Student: The target is a DNA-binding MarR family transcriptional regulator: MPSVVTQQVKSDVGLATALRSSVLRLSRQLRRQREDGHDLTANQLSVLGALGKHEAMTIGELAAHEQVKPPSMTRIVSNMEEAGLVVRRPHPTDKRQVVVELTDAAHTLIAANRRRRDEWLQTKLKKLTPEERDILRKAAPVLERLAAQ

The starting minibinder is: GLRAELAAELDRLRPALLEELGRYIAPDAGSPRVAAIYARFREDLEEVRRGFLEVPADGDLRFWYEERRGRMGRLVALHKREYEQERRRAAQ

The predicted pose of the binder on its target:
């Protein structure tokens, strides 16, 4: 197929298809820029993301967020705890519940991976024309609005 | 030096965030459960600040300062959500 960049998208259906394809492809490339030496499963990476955004969640909240059954989430969290990525603390207002939180090591890993991904993307942006970079500069806030809806 | 300056910035941010949550929960400040939420917030802020002191001397201090500042903001949001959940529970 011709490059998506060279095709003119004339309909909302065509635009949606092109954006979905491009965003998913770029997302996969960004995920490959993980720090070496960390063999995390897709489930563990997703839990790290959820906790990095929300800071603390109960097992039930995590299970709902990840759309898995609570016993499966308990196993995932236990493996992450053994790897030093999370700790359990008592819930402040309901002693029957525990909250799962990231360790400093996990926060460091997330921050380092974000930095690695940003650096990789900066390298790719340098290979674009000034016009292409300006298009992306203008598009970034629009993409944020789409994601927030 | 730079470490001391950035640590001082985090130290100035802590009382501002404690005041922000304190005002947010003020209607129910006498509740022991709400007091526990506030106490947990204070503990969490101290831990984030302490973690910054452990950044190696050759580390990127500005990057890690911004990371710690971001965590403090997310902690405020978390504890506001916990307060709202407790408020709804208590109203039942």
């Amino acid at each position: 197929m011709p490059s998506v960049v060279t095709q003119q998208v004339k309909s909302d259906v065509g635009l949606a298809t092109a954006l979905r394809s491009s965003v998913l492809r770029l997302s996969r490339q960004l995920r490959r820029q993980r720090e070496d030496g960390h063999d995390l499963t897709a489930n563990q990476l997703s839990v790290l993301g959820a906790l990095g955004k929300h800071e603390a969640m109960t097992i039930g909240e995590l299970a709902a967020h990840e759309q898995v059954k609570p016993p499966s989430m308990t196993r995932i969290v236990s493996n992450m705890e053994e790897a030093g990525l999370v700790v359990r603390r008592p819930h402040p207002t309901d002693k029957r519940q525990v909250v799962v939180e990231l360790t400093d090591a996990a926060h460091t890993l997330i921050a380092a991976n974000r930095r690695r991904r940003d650096e990789w993307l900066q390298t790719k942006l340098k290979k674009l024309t000034p016009e292409e970079r300006d298009i992306l500069r203008k598009a970034a806030p629009v993409l944020e609005r789409l994601a927030a809806q | 030096g730079l470490r001391a300056e950035l640590a001082a910035e985090l130290d100035r941010l802590r009382p501002a965030l404690l005041e922000e949550l304190g005002r947010y929960i003020a209607p129910d400040a006498g509740s022991p459960r709400v007091a526990a939420i506030y106490a947990r917030f204070r503990e969490d802020l101290e831990e984030v600040r302490r973690g910054f002191l452990e950044v190696p001397a050759d580390g990127d201090l500005r990057f890690w300062y911004e990371e710690r500042r971001g965590r403090m903001g997310r902690l405020v949001a978390l504890h506001k959500r916990e307060y709202e959940q407790e408020r709804r529970r208590a109203a039942q």

All structures and binding outcomes here are computed, not measured in a laboratory.

Is the binder mutation E67V a gain or a loss for binding?

Tutor: A large predicted loss. In the parent, our best design so far, Glu67 on helix 3 only grazes the target's His107 and Ala111. Yet with valine no reliable binding mode emerges, which such light contacts don't explain.

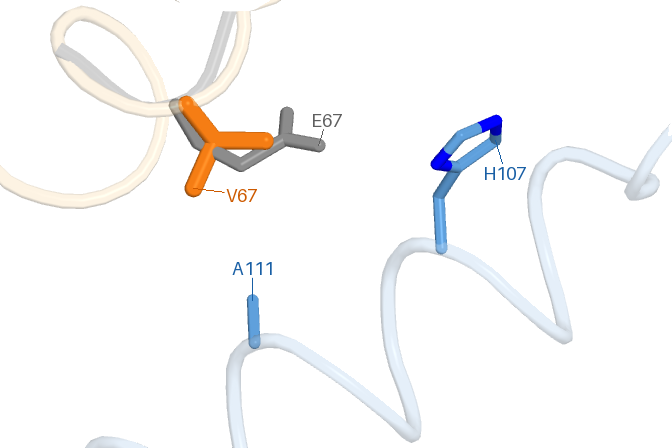
E67V overlaid on the parent's pose near His107 and Ala111, with the old side chain gray, the new one orange and target residues blue. Only one of the repeated predictions is pictured each time, with dashes for its possible hydrogen bonds; some don't hold up in repeat predictions, and the text doesn't count them.

Student: Would the W64L candidate bind more weakly than the parent, or more strongly?

Tutor: More strongly, by prediction, so it becomes the parent. Trp64 on helix 3 rests against the target's Thr108 and Ala111, whereas leucine just brushes Thr108. However, the binder's Glu67 now hydrogen-bonds to target His107 and packs against it and Ala111. Removing the bulky ring may let the helix settle closer.

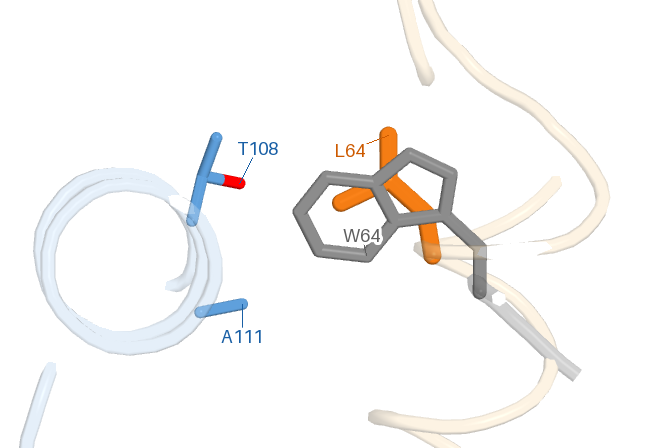
W64L beside the target's Thr108 and Ala111.

Student: Say whether E67V hurts or helps on this new parent.

Tutor: It hurts predicted binding badly. Valine cannot make Glu67's hydrogen bond to the target's His107, and the candidate has no convincing placement.

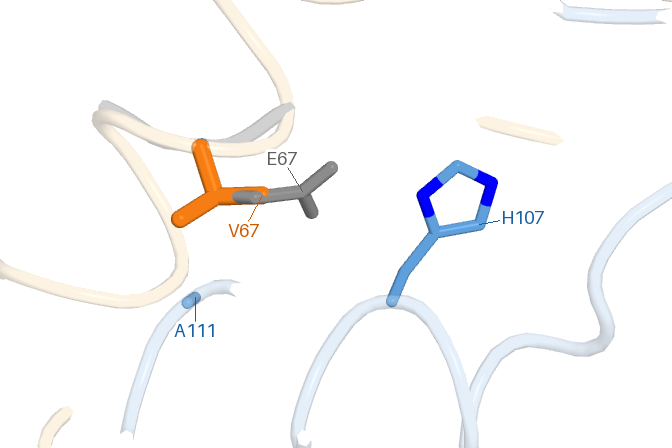
E67V on the parent's pose, with the target's His107 and Ala111.

Student: Is E67K harmful or helpful?

Tutor: Very harmful, the prediction suggests, and the complex becomes uncertain. Lysine is long and polar, but it reverses the charge and cannot accept a hydrogen bond, so it probably suits the target's His107 poorly.

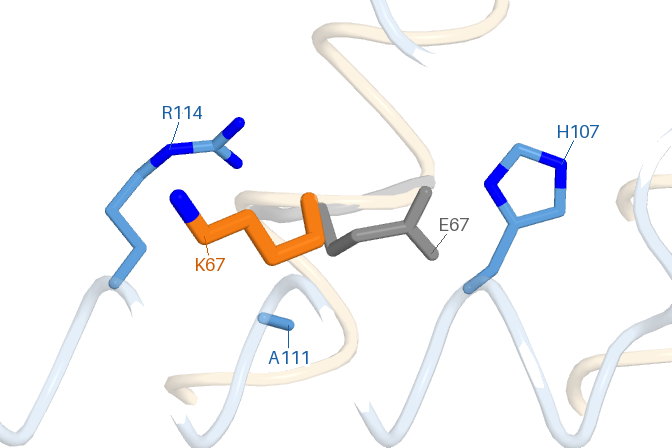
E67K overlaid near the target's His107, Ala111 and Arg114.

Student: In your view, is R74S a gain or a loss?

Tutor: Seemingly a heavy loss, with no dependable pose predicted. Arg74 on helix 3 hydrogen-bonds to the backbone of target Gly52 and lies against Glu55, forming a salt bridge. Serine has no charge and presumably cannot reach either partner.

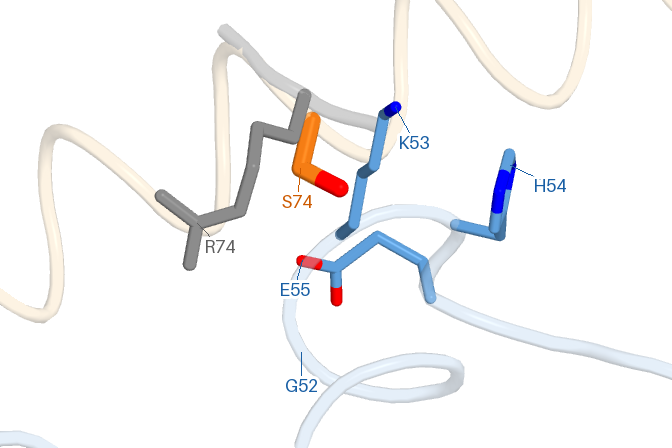
R74S on the parent's pose, beside target residues Gly52 through Glu55.

Student: Would F63A bind more weakly or more strongly?

Tutor: Far more weakly, as modelled. Phe63 on helix 3 lays its ring against the target's Ala111 and Arg115. Alanine removes most of that nonpolar surface, which may be why no clear binding mode remains.

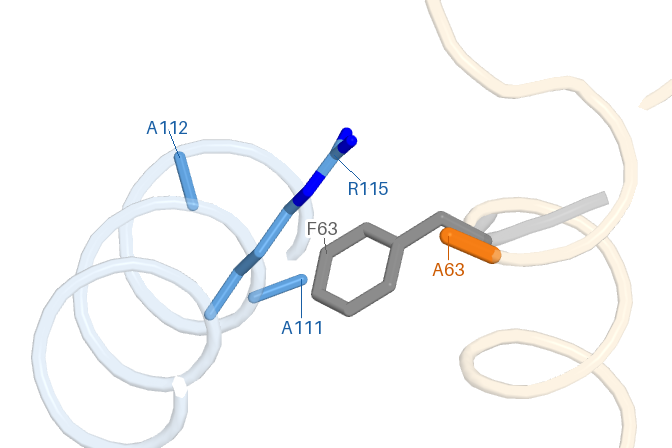
F63A overlaid near the target's Ala111, Ala112 and Arg115.

Student: Does R40I hurt or help?

Tutor: It hurts greatly, leaving the predicted placement unreliable. Arg40 on helix 2 sits near a like charge, the target's Arg89, but also packs against Arg89 and Pro92 and hydrogen-bonds to the Pro90 backbone. With isoleucine, losing that reach and bond apparently outweighs any relief from repulsion.

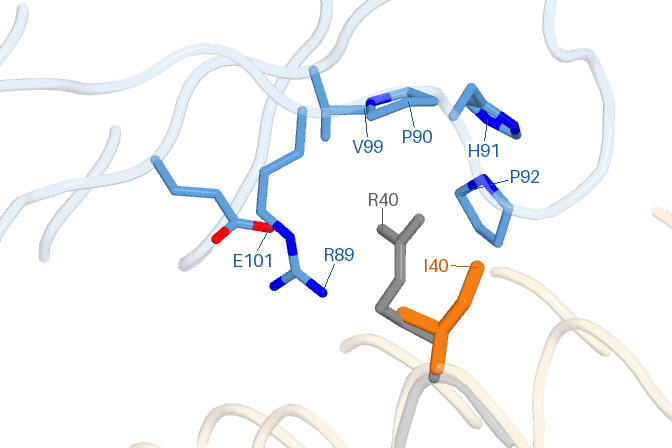
R40I overlaid among the target's Arg89, Pro90, Pro92 and Glu101.

Student: Is R74H harmful or helpful?

Tutor: Severely harmful in the prediction, with no trustworthy pose. Histidine is larger than serine, but still shorter than arginine and mostly neutral, so it likely cannot replace the links to the target's Gly52 and Glu55 either.

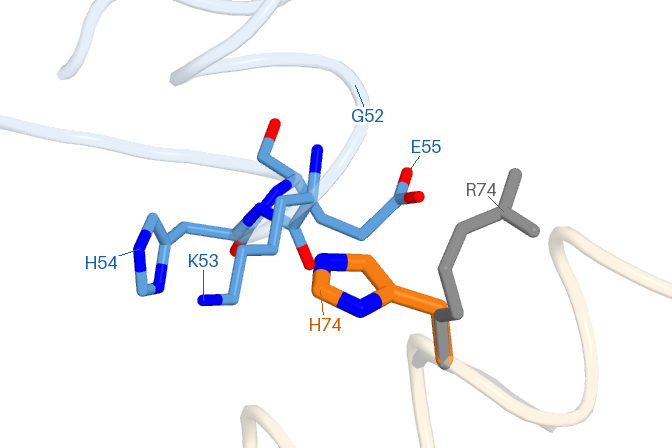
R74H on the parent's pose, beside target residues Gly52 through Glu55.

Student: Would you call D60Q a gain or a loss?

Tutor: A predicted loss, though a less drastic one. Asp60, in a binder loop, forms a salt bridge with the target's Arg115, while neutral glutamine makes no lasting contact. The bridge from binder Arg68 to target Asp104 also disappears.

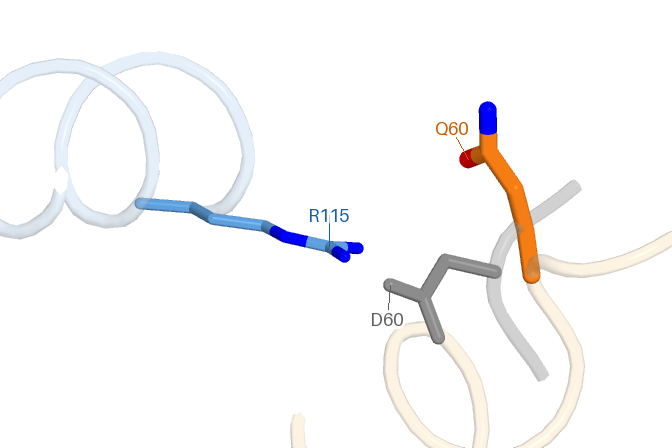
D60Q beside the target's Arg115.

Student: Would E86N weaken binding or strengthen it?

Tutor: It is expected to weaken it sharply. Glu86 on helix 3 only skims the target's Thr93, yet the shorter, neutral asparagine leaves the complex in doubt. The contacts don't account for this.

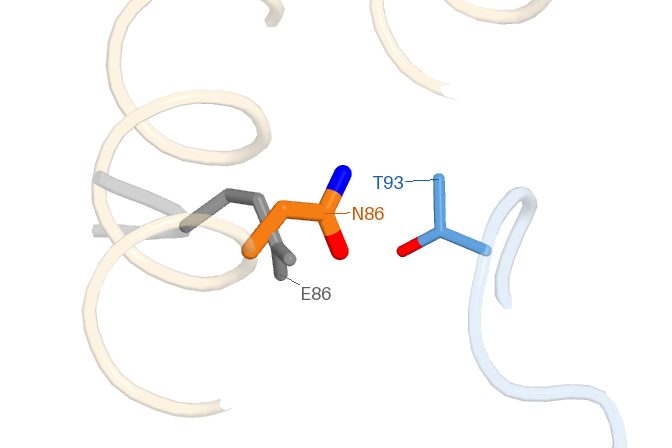
E86N near the target's Thr93.

Student: Say whether R71H hurts or helps.

Tutor: It hurts a great deal, and no firm pose is predicted. Arg71 on helix 3 lies against the target's Glu55 and His107 and forms a salt bridge with Asp104. Histidine probably lacks the length and charge for this acidic neighbourhood.

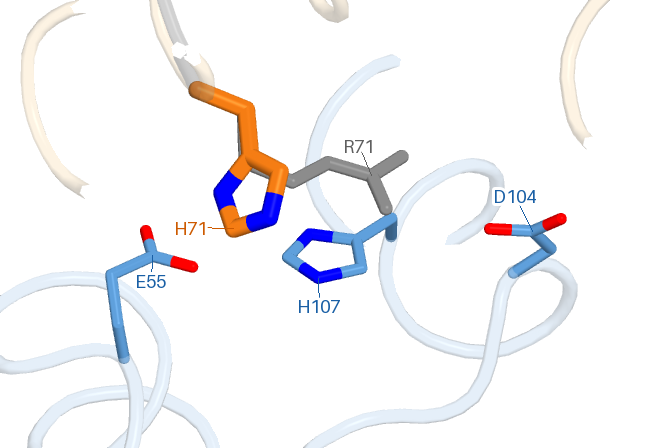
R71H overlaid among the target's Glu55, Asp104 and His107.

Student: Is I37V harmful or helpful?

Tutor: Very harmful, as computed, with the binder's position unresolved. Ile37 on helix 2 rests on Thr93 in a target loop. Valine is just one carbon smaller, so the fit may be exacting, though that contact hardly explains so large an effect.

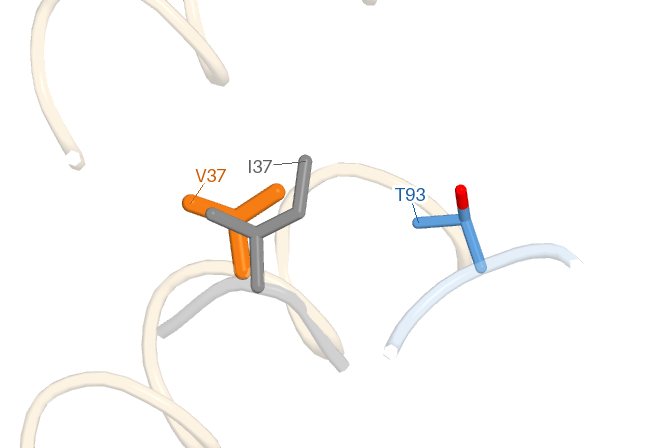
I37V beside the target's Thr93.

Student: Is L75I a gain or a loss?

Tutor: Seemingly neither; the prediction is a wash. Both side chains pack from helix 3 against the target's Glu55, suggesting that either shape serves. Binder Arg40 also comes near the like-charged target Lys95. The parent keeps Leu75.

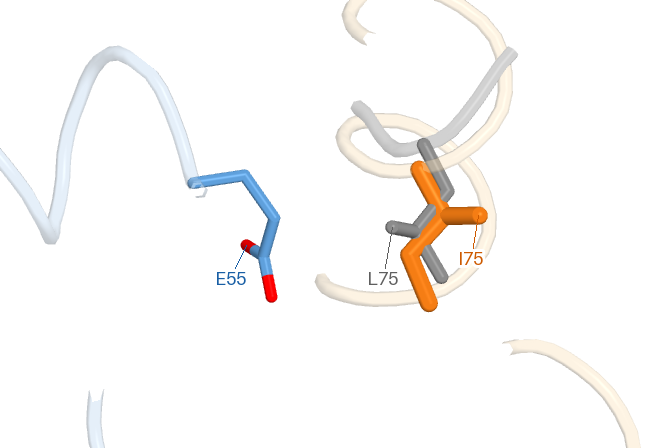
L75I beside the target's Glu55.

Student: Would the E82W candidate bind more weakly or more strongly?

Tutor: Much more strongly, by prediction, and it becomes the parent. Glu82 on helix 3 has no persistent contact, whereas tryptophan packs against the target's Ala56, Pro92 and Val99. Its broad ring plausibly suits that nonpolar patch. Elsewhere, binder Arg40 gains a salt bridge to target Glu101, binder Phe63 meets target Ala112, and binder Arg81 hydrogen-bonds to the Ala56 backbone.

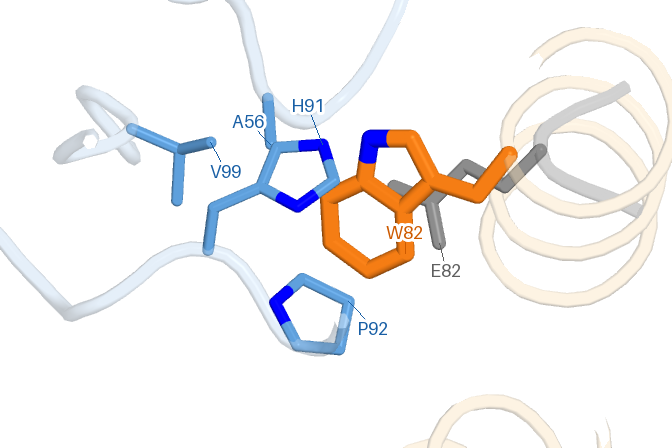
E82W among the target's Ala56, His91, Pro92 and Val99.

Student: Does L64Q hurt or help?

Tutor: Neither, as modelled. Glutamine hydrogen-bonds to the target's Thr108, which leucine only brushes, but that may merely repay the cost of shedding water. Leu64 stays.

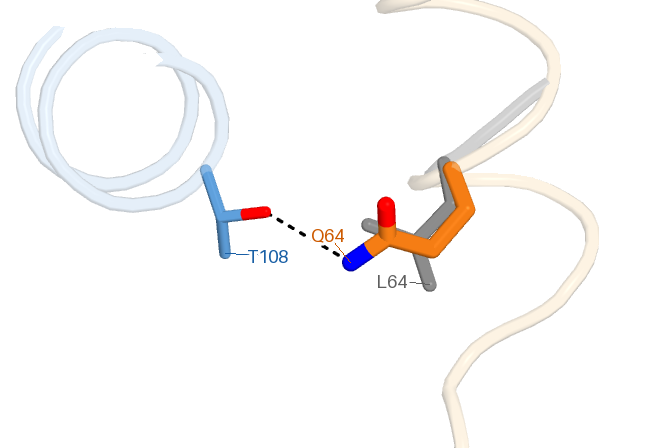
L64Q beside the target's Thr108.

Student: Is L78E harmful or helpful?

Tutor: Highly harmful, with no credible complex predicted. Leu78 on helix 3 sits against the target's Glu55 and Ala56. Glutamate likely spoils that packing and sets one negative charge beside another.

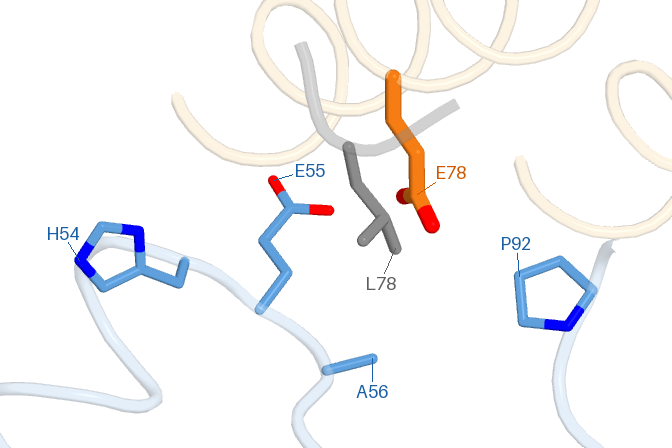
L78E overlaid near the target's His54, Glu55, Ala56 and Pro92.

Student: On the parent carrying Trp82, is E67V a gain or a loss?

Tutor: Seemingly neither; predicted binding is about equal, so Glu67 stays. Valine loses the hydrogen bond to target His107 and the packing against Ala111, but still rests on His107, while binder Arg71 gains a salt bridge to target Glu55. Perhaps Trp82 anchors the binder well enough to absorb a mutation that earlier parents cannot.

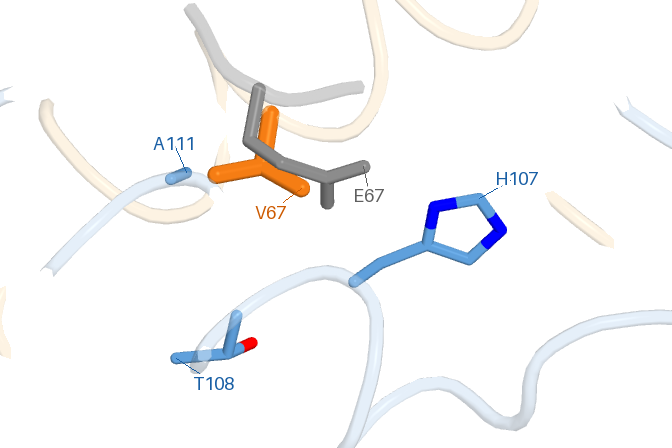
E67V beside the target's His107, Thr108 and Ala111.

Student: Which design is best overall?

Tutor: The one carrying W64L and E82W, which has a confidently modelled interface and is predicted to bind far better than the start: GLRAELAAELDRLRPALLEELGRYIAPDAGSPRVAAIYARFREDLEEVRRGFLEVPADGDLRFLYEERRGRMGRLVALHKRWYEQERRRAAQ

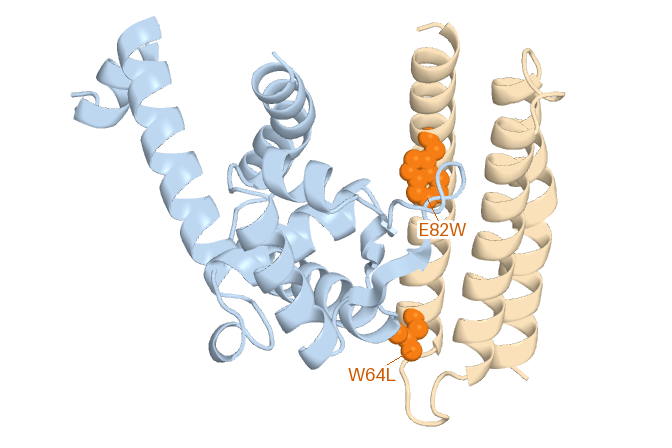
The final complex, with the target pale blue, the binder pale orange and the W64L and E82W side chains as orange spheres.

Student: What does this target want from a binder?

Tutor: The predictions favor nonpolar anchors along helix 3: tryptophan at 82 over the target's Ala56, Pro92 and Val99, leucine at 78 against Glu55 and Ala56, and phenylalanine at 63 against Ala111, Ala112 and Arg115. On helix 2, they favor isoleucine at 37 against target Thr93.

Around these, they favor long, positive arginines: at 40 for the target's Pro90 backbone and Glu101, at 71 for Asp104, and at 74 for the Gly52 backbone and Glu55. Aspartate at 60 suits target Arg115. Glutamate at 67 suits target His107, with valine tolerated only once Trp82 is present. Position 64 takes leucine or glutamine, and 75 takes leucine or isoleucine.

They argue against tryptophan at 64, shortening those arginines, shrinking Phe63 or Ile37, lysine at 67, an acid at 78, and neutralizing Asp60 or, for unclear reasons, Glu86.